Edits to a minibinder against a MarR family regulator

The starting design is a 69-residue, three-helix minibinder that sits against a MarR family winged helix-turn-helix transcriptional regulator. All structures and binding effects described here are inferred by computation, not observed in experiments.

Target: MVMILQARALEAKVEAGLRSIDLSLRRLGLMGHLQREPGISFSALARRAGIKVQSLHPIVDAMIADGYANAEGGVGQGRAAIIRLTDRGVEALDRANALIAEFDSSEFANEERAELGVALRRIGEVWLQERLAGTKSADT

Starting design: SSDEELKEAAREAAQLLKTYMSGNPDDPEAQFRVKLVALAVWEFFKENGYSKEKAKKFLELLEKIMSEN

Predicted structure:
Amino acid sequence: MVMILQARALEAKVEAGLRSIDLSLRRLGLMGHLQREPGISFSALARRAGIKVQSLHPIVDAMIADGYANAEGGVGQGRAAIIRLTDRGVEALDRANALIAEFDSSEFANEERAELGVALRRIGEVWLQERLAGTKSADT
Amino acid sequence: SSDEELKEAAREAAQLLKTYMSGNPDDPEAQFRVKLVALAVWEFFKENGYSKEKAKKFLELLEKIMSEN
Repeated sequence: MVMILQARALEAKVEAGLRSIDLSLRRLGLMGHLQREPGISFSALARRAGIKVQSLHPIVDAMIADGYANAEGGVGQGRAAIIRLTDRGVEALDRANALIAEFDSSEFANEERAELGVALRRIGEVWLQERLAGTKSADT
Repeated sequence: SSDEELKEAAREAAQLLKTYMSGNPDDPEAQFRVKLVALAVWEFFKENGYSKEKAKKFLELLEKIMSEN
């Protein structure tokens, strides 16, 4: 079986579960950043999420429209706006984290699976550190 | 051969890790997606036989592949 297709199938299953409570992995990630850094700027949030500002705009607009976040700023501030979770956003993040915790406990109770997860993360982190520090282009 | 299957699995895992971690490794979405890679690797071992030795070999191959430019 192609491992890439399996990872996509697992992703689709998790996304379907989150969608049933009006969330997504992307929203979870962004809300996590907003919780860690209340009042983060739009451009800083894009950097934290590792995506382009153009890609972030419609996602944040949708989160604001759904009542999960606010954009605060002076008149004419636009992209300089400060973004915060609303109370509804915090509650939604708590529900999503509970679902993720259940996923973690059910899927990673097996010690070998948990060890694989830790090892894969460490390998990816070393790779990224070398890419950022080194002469490597994204040309691979 | 069994070694070739392990190498191919390590190449696929490397591709997934590079995709998911190319932005910010502290991003909660990226961290969760790495957990999905771990589950996909575990499914590979369920289908192809698991041992601590195979898992160690896989991780060594993965590290080598990831360290190559």

The binder's second helix supplies most of the interface, laying nonpolar side chains against target Leu10, Leu25, Phe103, Phe108 and Leu120. Its first helix meets target Met3 and Ile4, the following loop reaches target His33, Arg36 and Arg48, and its third helix rests against target Ile123. Each variant is made from the baseline, the best design so far, and compared with it.

Does changing binder Arg33 to Tyr hurt or help binding?

Prediction: It hurts greatly, and the baseline stays. On the second helix, arginine forms salt bridges with target Glu11 and Glu15. Tyrosine hydrogen-bonds to Glu11 and touches target Leu25, but has no charge to offer this acidic patch, which probably accounts for the loss.

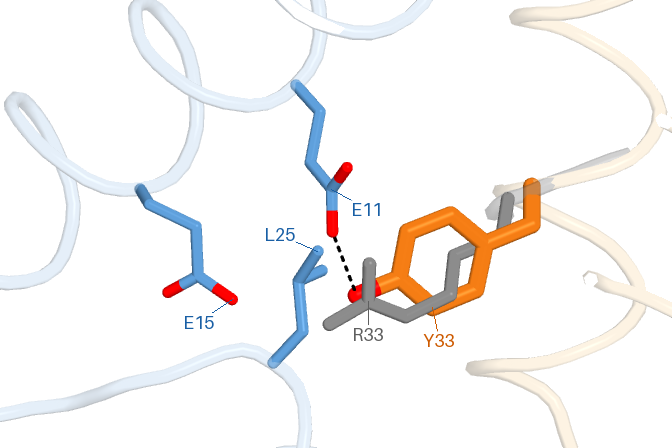
Arg33 to Tyr, with the old side chain in gray, the new one in orange, and target Glu11, Glu15 and Leu25 in blue. Throughout, dashed lines are the polar contacts of just the one model drawn; the text goes by what most predictions agree on, which may be fewer bonds.

How would binding shift if binder Leu36 were changed to Phe?

Prediction: It would probably strengthen, and this variant becomes the baseline. Leucine, midway along the second helix, touches target Leu10, Glu11 and Phe103. The ring keeps Leu10 and Glu11, gives up Phe103, and reaches target Ala7, Val14 and Leu25. The larger side chain seems to fill this mostly nonpolar hollow more completely.

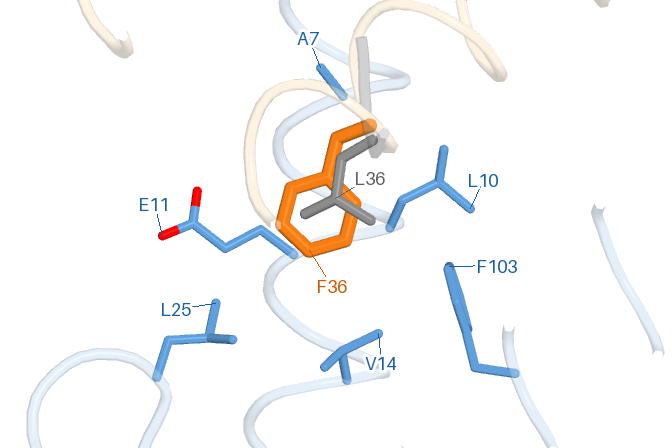
Leu36 to Phe among target Ala7, Leu10, Glu11, Val14, Leu25 and Phe103.

Is the binder's Asp27 to Gln variant worth pursuing for binding?

Prediction: No, it is expected to bind far worse. The loop aspartate hydrogen-bonds to target His33, whereas glutamine bonds to the backbone of target Ala49. Binder Pro28 also loses touch with target Arg36. The new bond appears a poor substitute for a short, acidic anchor at His33.

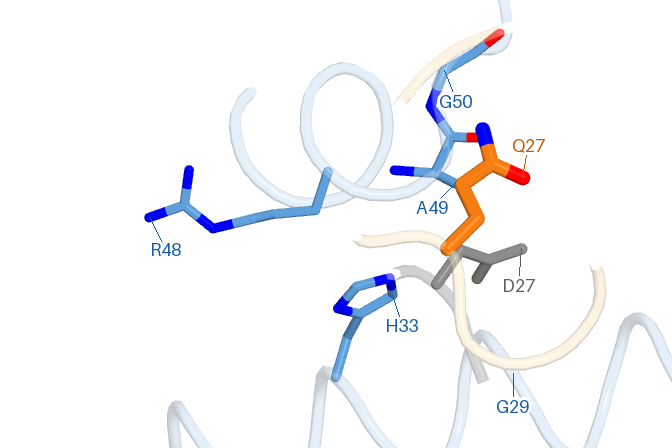
Asp27 to Gln near target His33, Arg48 and Ala49.

What happens to predicted affinity when binder Glu12 changes to Gln?

Prediction: It holds steady, so the baseline keeps Glu12. From the first helix, either side chain hydrogen-bonds to the backbone of target Met3 and Ile4. This suggests that the bonds do not depend on a negative charge.

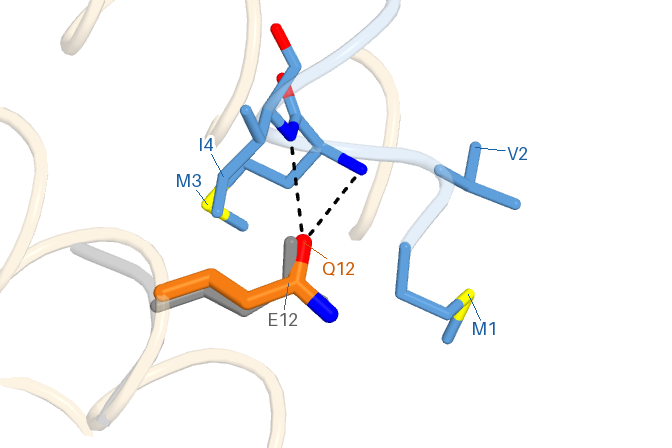
Glu12 to Gln beside target Met1, Val2, Met3 and Ile4.

Is binding helped or hurt by changing binder Trp42 to Asp?

Prediction: It is hurt badly. Tryptophan, late in the second helix, lies against target Glu112 and Arg113. Aspartate makes a salt bridge with Arg113 but loses Glu112. The charge pair apparently cannot replace the broad surface of the ring.

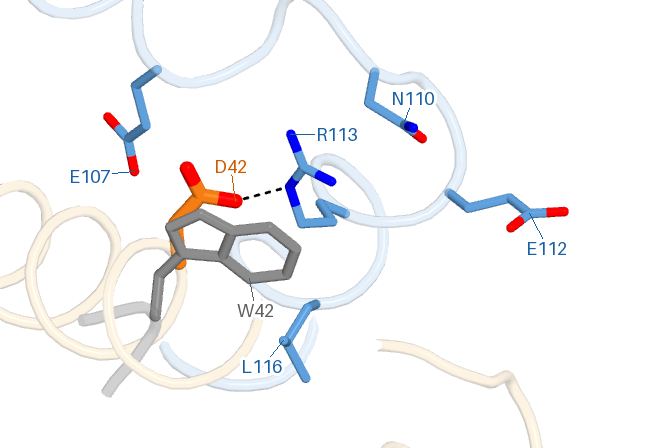
Trp42 to Asp with target Glu112, Arg113 and Leu116.

How would binding respond if the binder took on Val41 to Arg?

Prediction: It would likely weaken sharply. Both side chains reach from the second helix to target Met3 and Leu116, but arginine brings bulk and charge between these nonpolar partners. Binder Glu12 and Asn24 lose hydrogen bonds to the backbone of target Ile4 and Arg48, respectively, suggesting a wider disturbance of the fit.

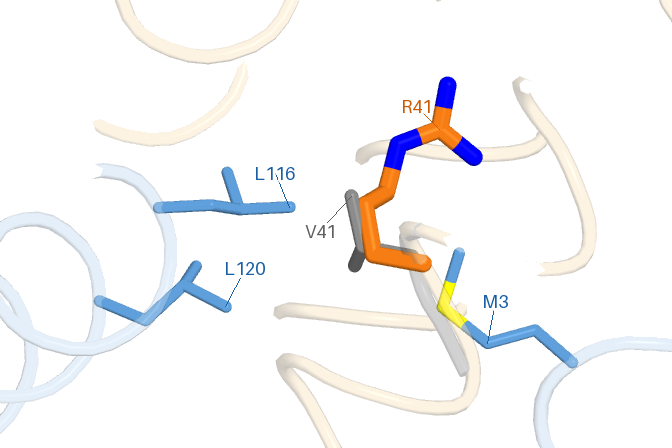
Val41 to Arg near target Met3, Leu116 and Leu120.

Does the binder's Phe32 to Tyr variant merit pursuing for binding?

Prediction: No, its modelled binding is worse. Phenylalanine on the second helix nestles among target Val14, Leu25, Ile100 and Phe103, while tyrosine retains only Leu25 and Ile100. The added hydroxyl probably sits poorly in a pocket lined with hydrocarbon.

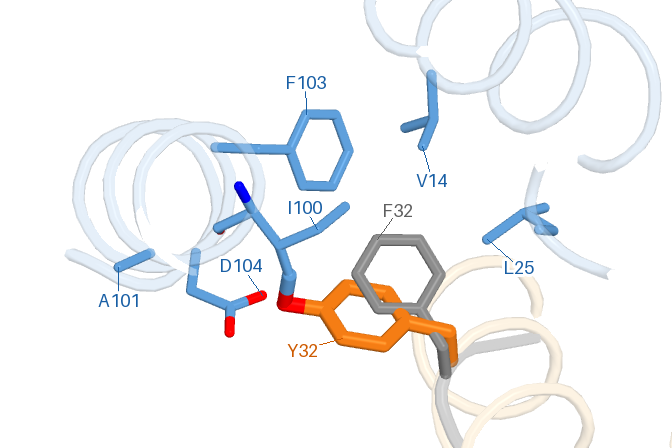
Phe32 to Tyr among target Val14, Leu25, Ile100 and Phe103.

What change in predicted affinity follows from binder Glu47 to Ala?

Prediction: Essentially none, and the baseline stays. Glutamate, near the end of the second helix, only grazes target Gln6, and alanine makes no lasting contact with the target. There seems to be little here to lose.

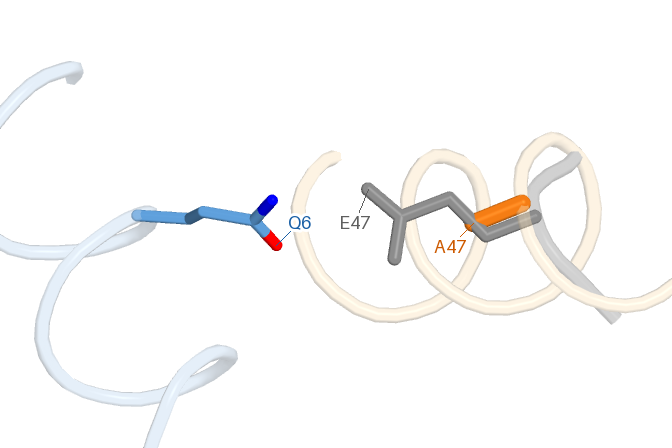
Glu47 to Ala with target Gln6.

Does changing binder Leu59 to Asp help or hurt binding?

Prediction: It hurts. Leucine on the third helix rests against target Ala119 and Ile123. Aspartate merely skims these and target Leu116, and is probably too short and too polar for this hydrophobic stretch.

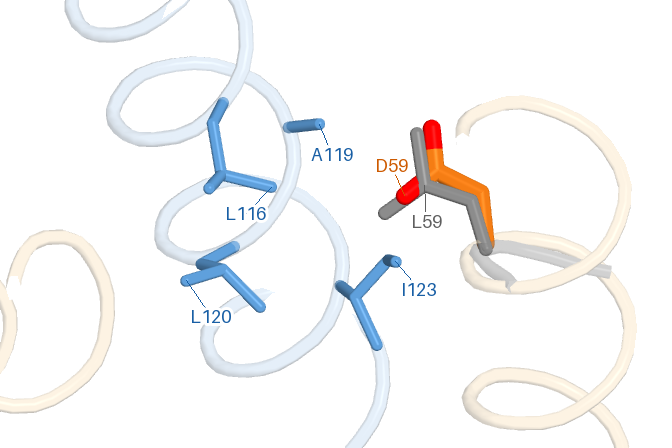
Leu59 to Asp near target Leu116, Ala119 and Ile123.

How would binding shift with binder Leu17 changed to Arg?

Prediction: It would likely become much weaker. Leucine on the first helix meets target Leu120, whereas arginine lies against target Gly124. Binder Val37 also parts from Leu120, and binder Val41 from target Leu116. The charged side chain seems to loosen a shared hydrophobic cluster.

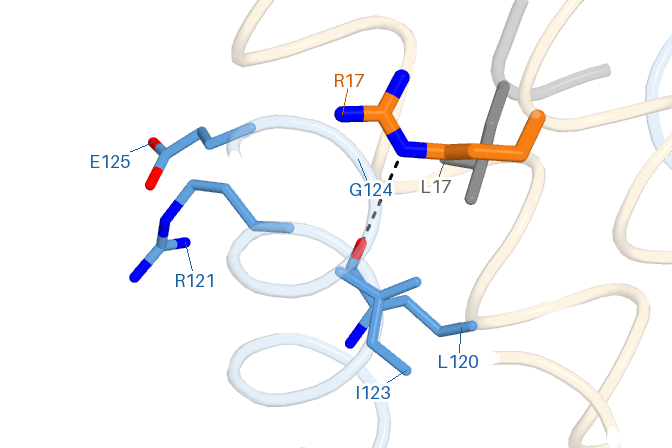
Leu17 to Arg beside target Leu120, Ile123 and Gly124.

For binding, is the binder's Ala40 to Gly variant worth taking further?

Prediction: No, it is expected to bind worse. Alanine touches target Met3, while glycine only brushes that residue and its surroundings. Removing the methyl group may leave a gap, and glycine's flexibility may also unsettle the binder's second helix.

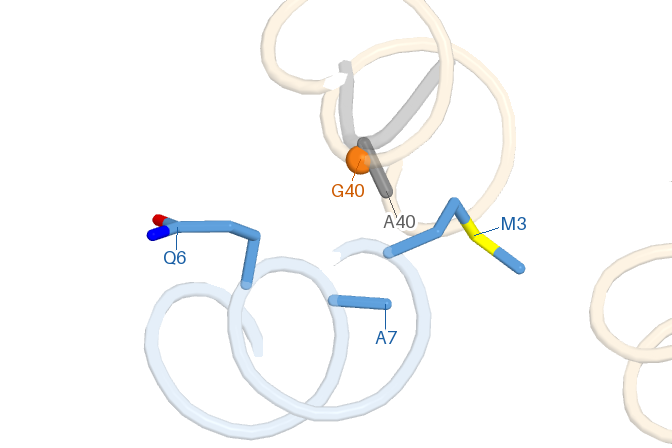
Ala40 to Gly with target Met3, Gln6 and Ala7.

How does predicted affinity respond to binder Asp27 to Ala?

Prediction: It falls steeply. Alanine loses the hydrogen bond to target His33 and scarcely reaches target Ala49. In the same loop, binder Asn24 and Asp26 lose their hydrogen bonds to target Arg48 and Arg36, respectively. Since glutamine also gives up His33 and fares poorly, aspartate likely helps hold this loop in position.

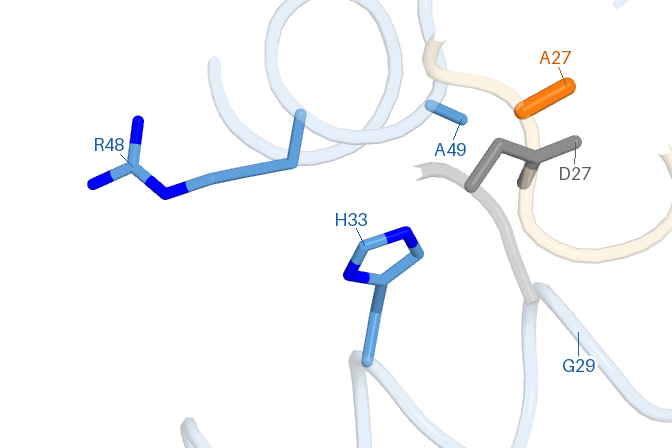
Asp27 to Ala near target His33, Arg48 and Ala49.

Would binder Gln31 to Glu hurt or help binding?

Prediction: It would hurt. Glutamine, early in the second helix, leans on target Arg121, and glutamate keeps that contact while adding a salt bridge. The contacts do not explain the decline. One possibility is that drawing a charge out of water costs more than the pairing returns.

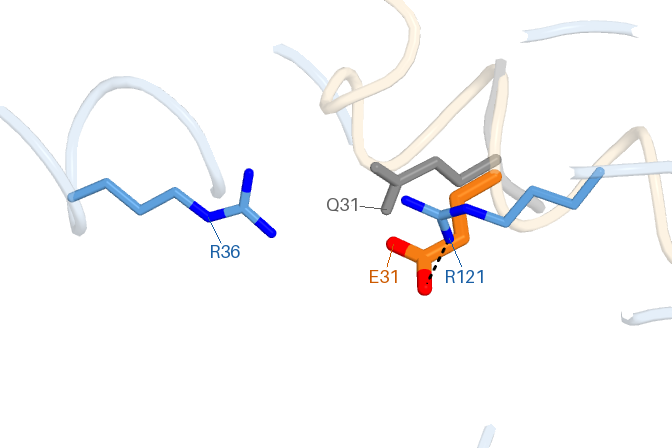
Gln31 to Glu with target Arg36 and Arg121.

How would binding move if the binder took on Asn24 to Glu?

Prediction: It would probably strengthen, and this variant, which also carries Phe36, becomes the baseline. The loop asparagine hydrogen-bonds to the backbone of target Arg48. Glutamate stays against Arg48 and bonds to it backbone to backbone. Nearby, binder Met21 gains contact with target Leu128, and binder Pro25 with target Glu125 and Gln129. The benefit may come from a better seated loop, since the glutamate forms no salt bridge.

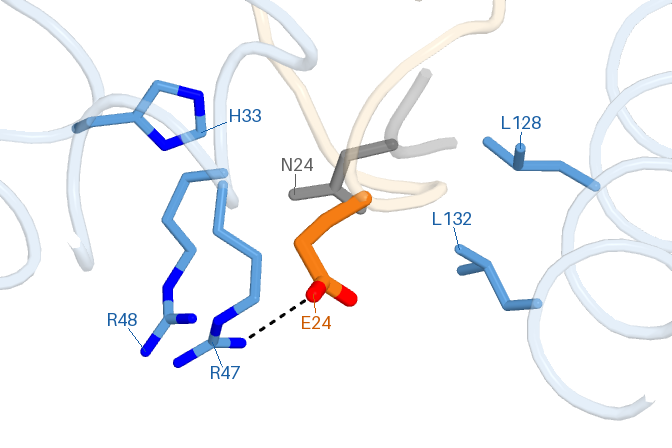
Asn24 to Glu near target Arg47, Arg48 and Leu128.

On this baseline, is the binder's Glu12 to Gln variant worth pursuing?

Prediction: Not for binding, which is computed to be about the same, so Glu12 stays. Both side chains hydrogen-bond to the target backbone from Met1 through Ile4. Once again, the ability to form these bonds seems to matter more than charge.

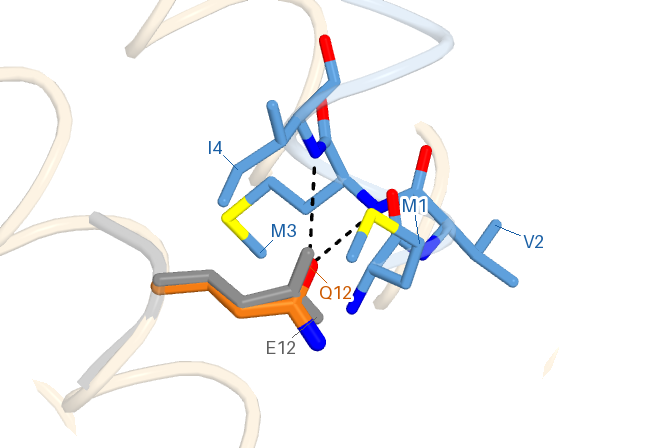
Glu12 to Gln alongside target Met1, Val2, Met3 and Ile4.

What does binder Lys18 to Gln do to predicted affinity?

Prediction: It stays level, and the baseline keeps Lys18. Either side chain extends from the first helix to lie against target Trp127. Lysine's charge can attract an aromatic ring, but a neutral chain appears to serve equally well here.

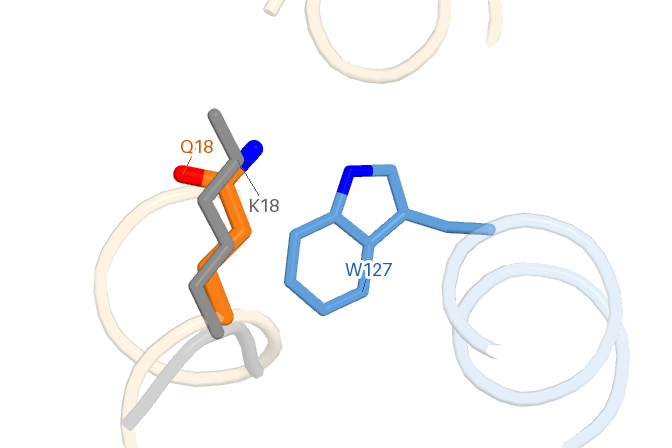
Lys18 to Gln with target Trp127.

The best design overall carries Leu36 to Phe and Asn24 to Glu. It is predicted to bind far better than the starting design, and its interface is modelled with confidence.

Final design: SSDEELKEAAREAAQLLKTYMSGEPDDPEAQFRVKFVALAVWEFFKENGYSKEKAKKFLELLEKIMSEN

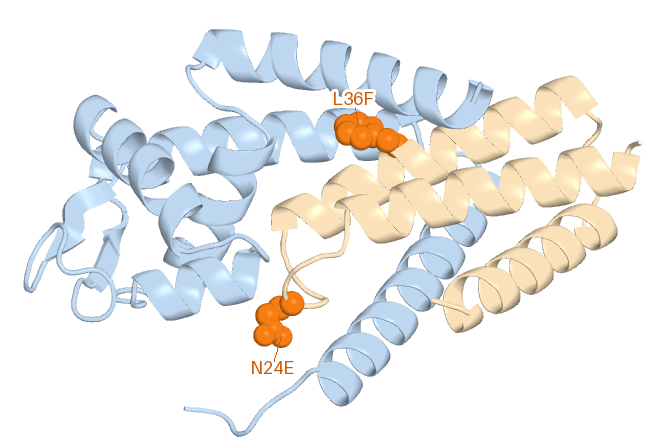
The whole final complex, with the target in pale blue, the binder in pale orange, and the side chains from Asn24 to Glu and Leu36 to Phe as orange spheres.

What does this target want from a binder?

The predictions favor a closely fitted nonpolar face on the binder's second helix. Phe32 and Phe36 sit against target Val14 and Leu25, the smaller Ala40 and Val41 meet target Met3, and Trp42 spreads over target Glu112 and Arg113. On the binder's flanking helices, leucine is preferred to the charged replacements tried at positions 17 and 59.

Around that face, they favor particular polar side chains on the binder: positive Arg33 for target Glu11 and Glu15, short, acidic Asp27 for target His33, Glu24 in the loop beside target Arg48, and neutral Gln31 against target Arg121. The binder tolerates glutamine at positions 12 and 18 and alanine at 47, with no predicted gain.

The predictions argue against putting charge into the hydrophobic contacts, adding a hydroxyl to binder Phe32, trimming binder Ala40 to glycine, or giving up the polar pairings of binder Asp27 and Arg33. They also caution against judging an edit by a new salt bridge alone, since the variants that gain one at binder positions 31 and 42 both lose predicted affinity.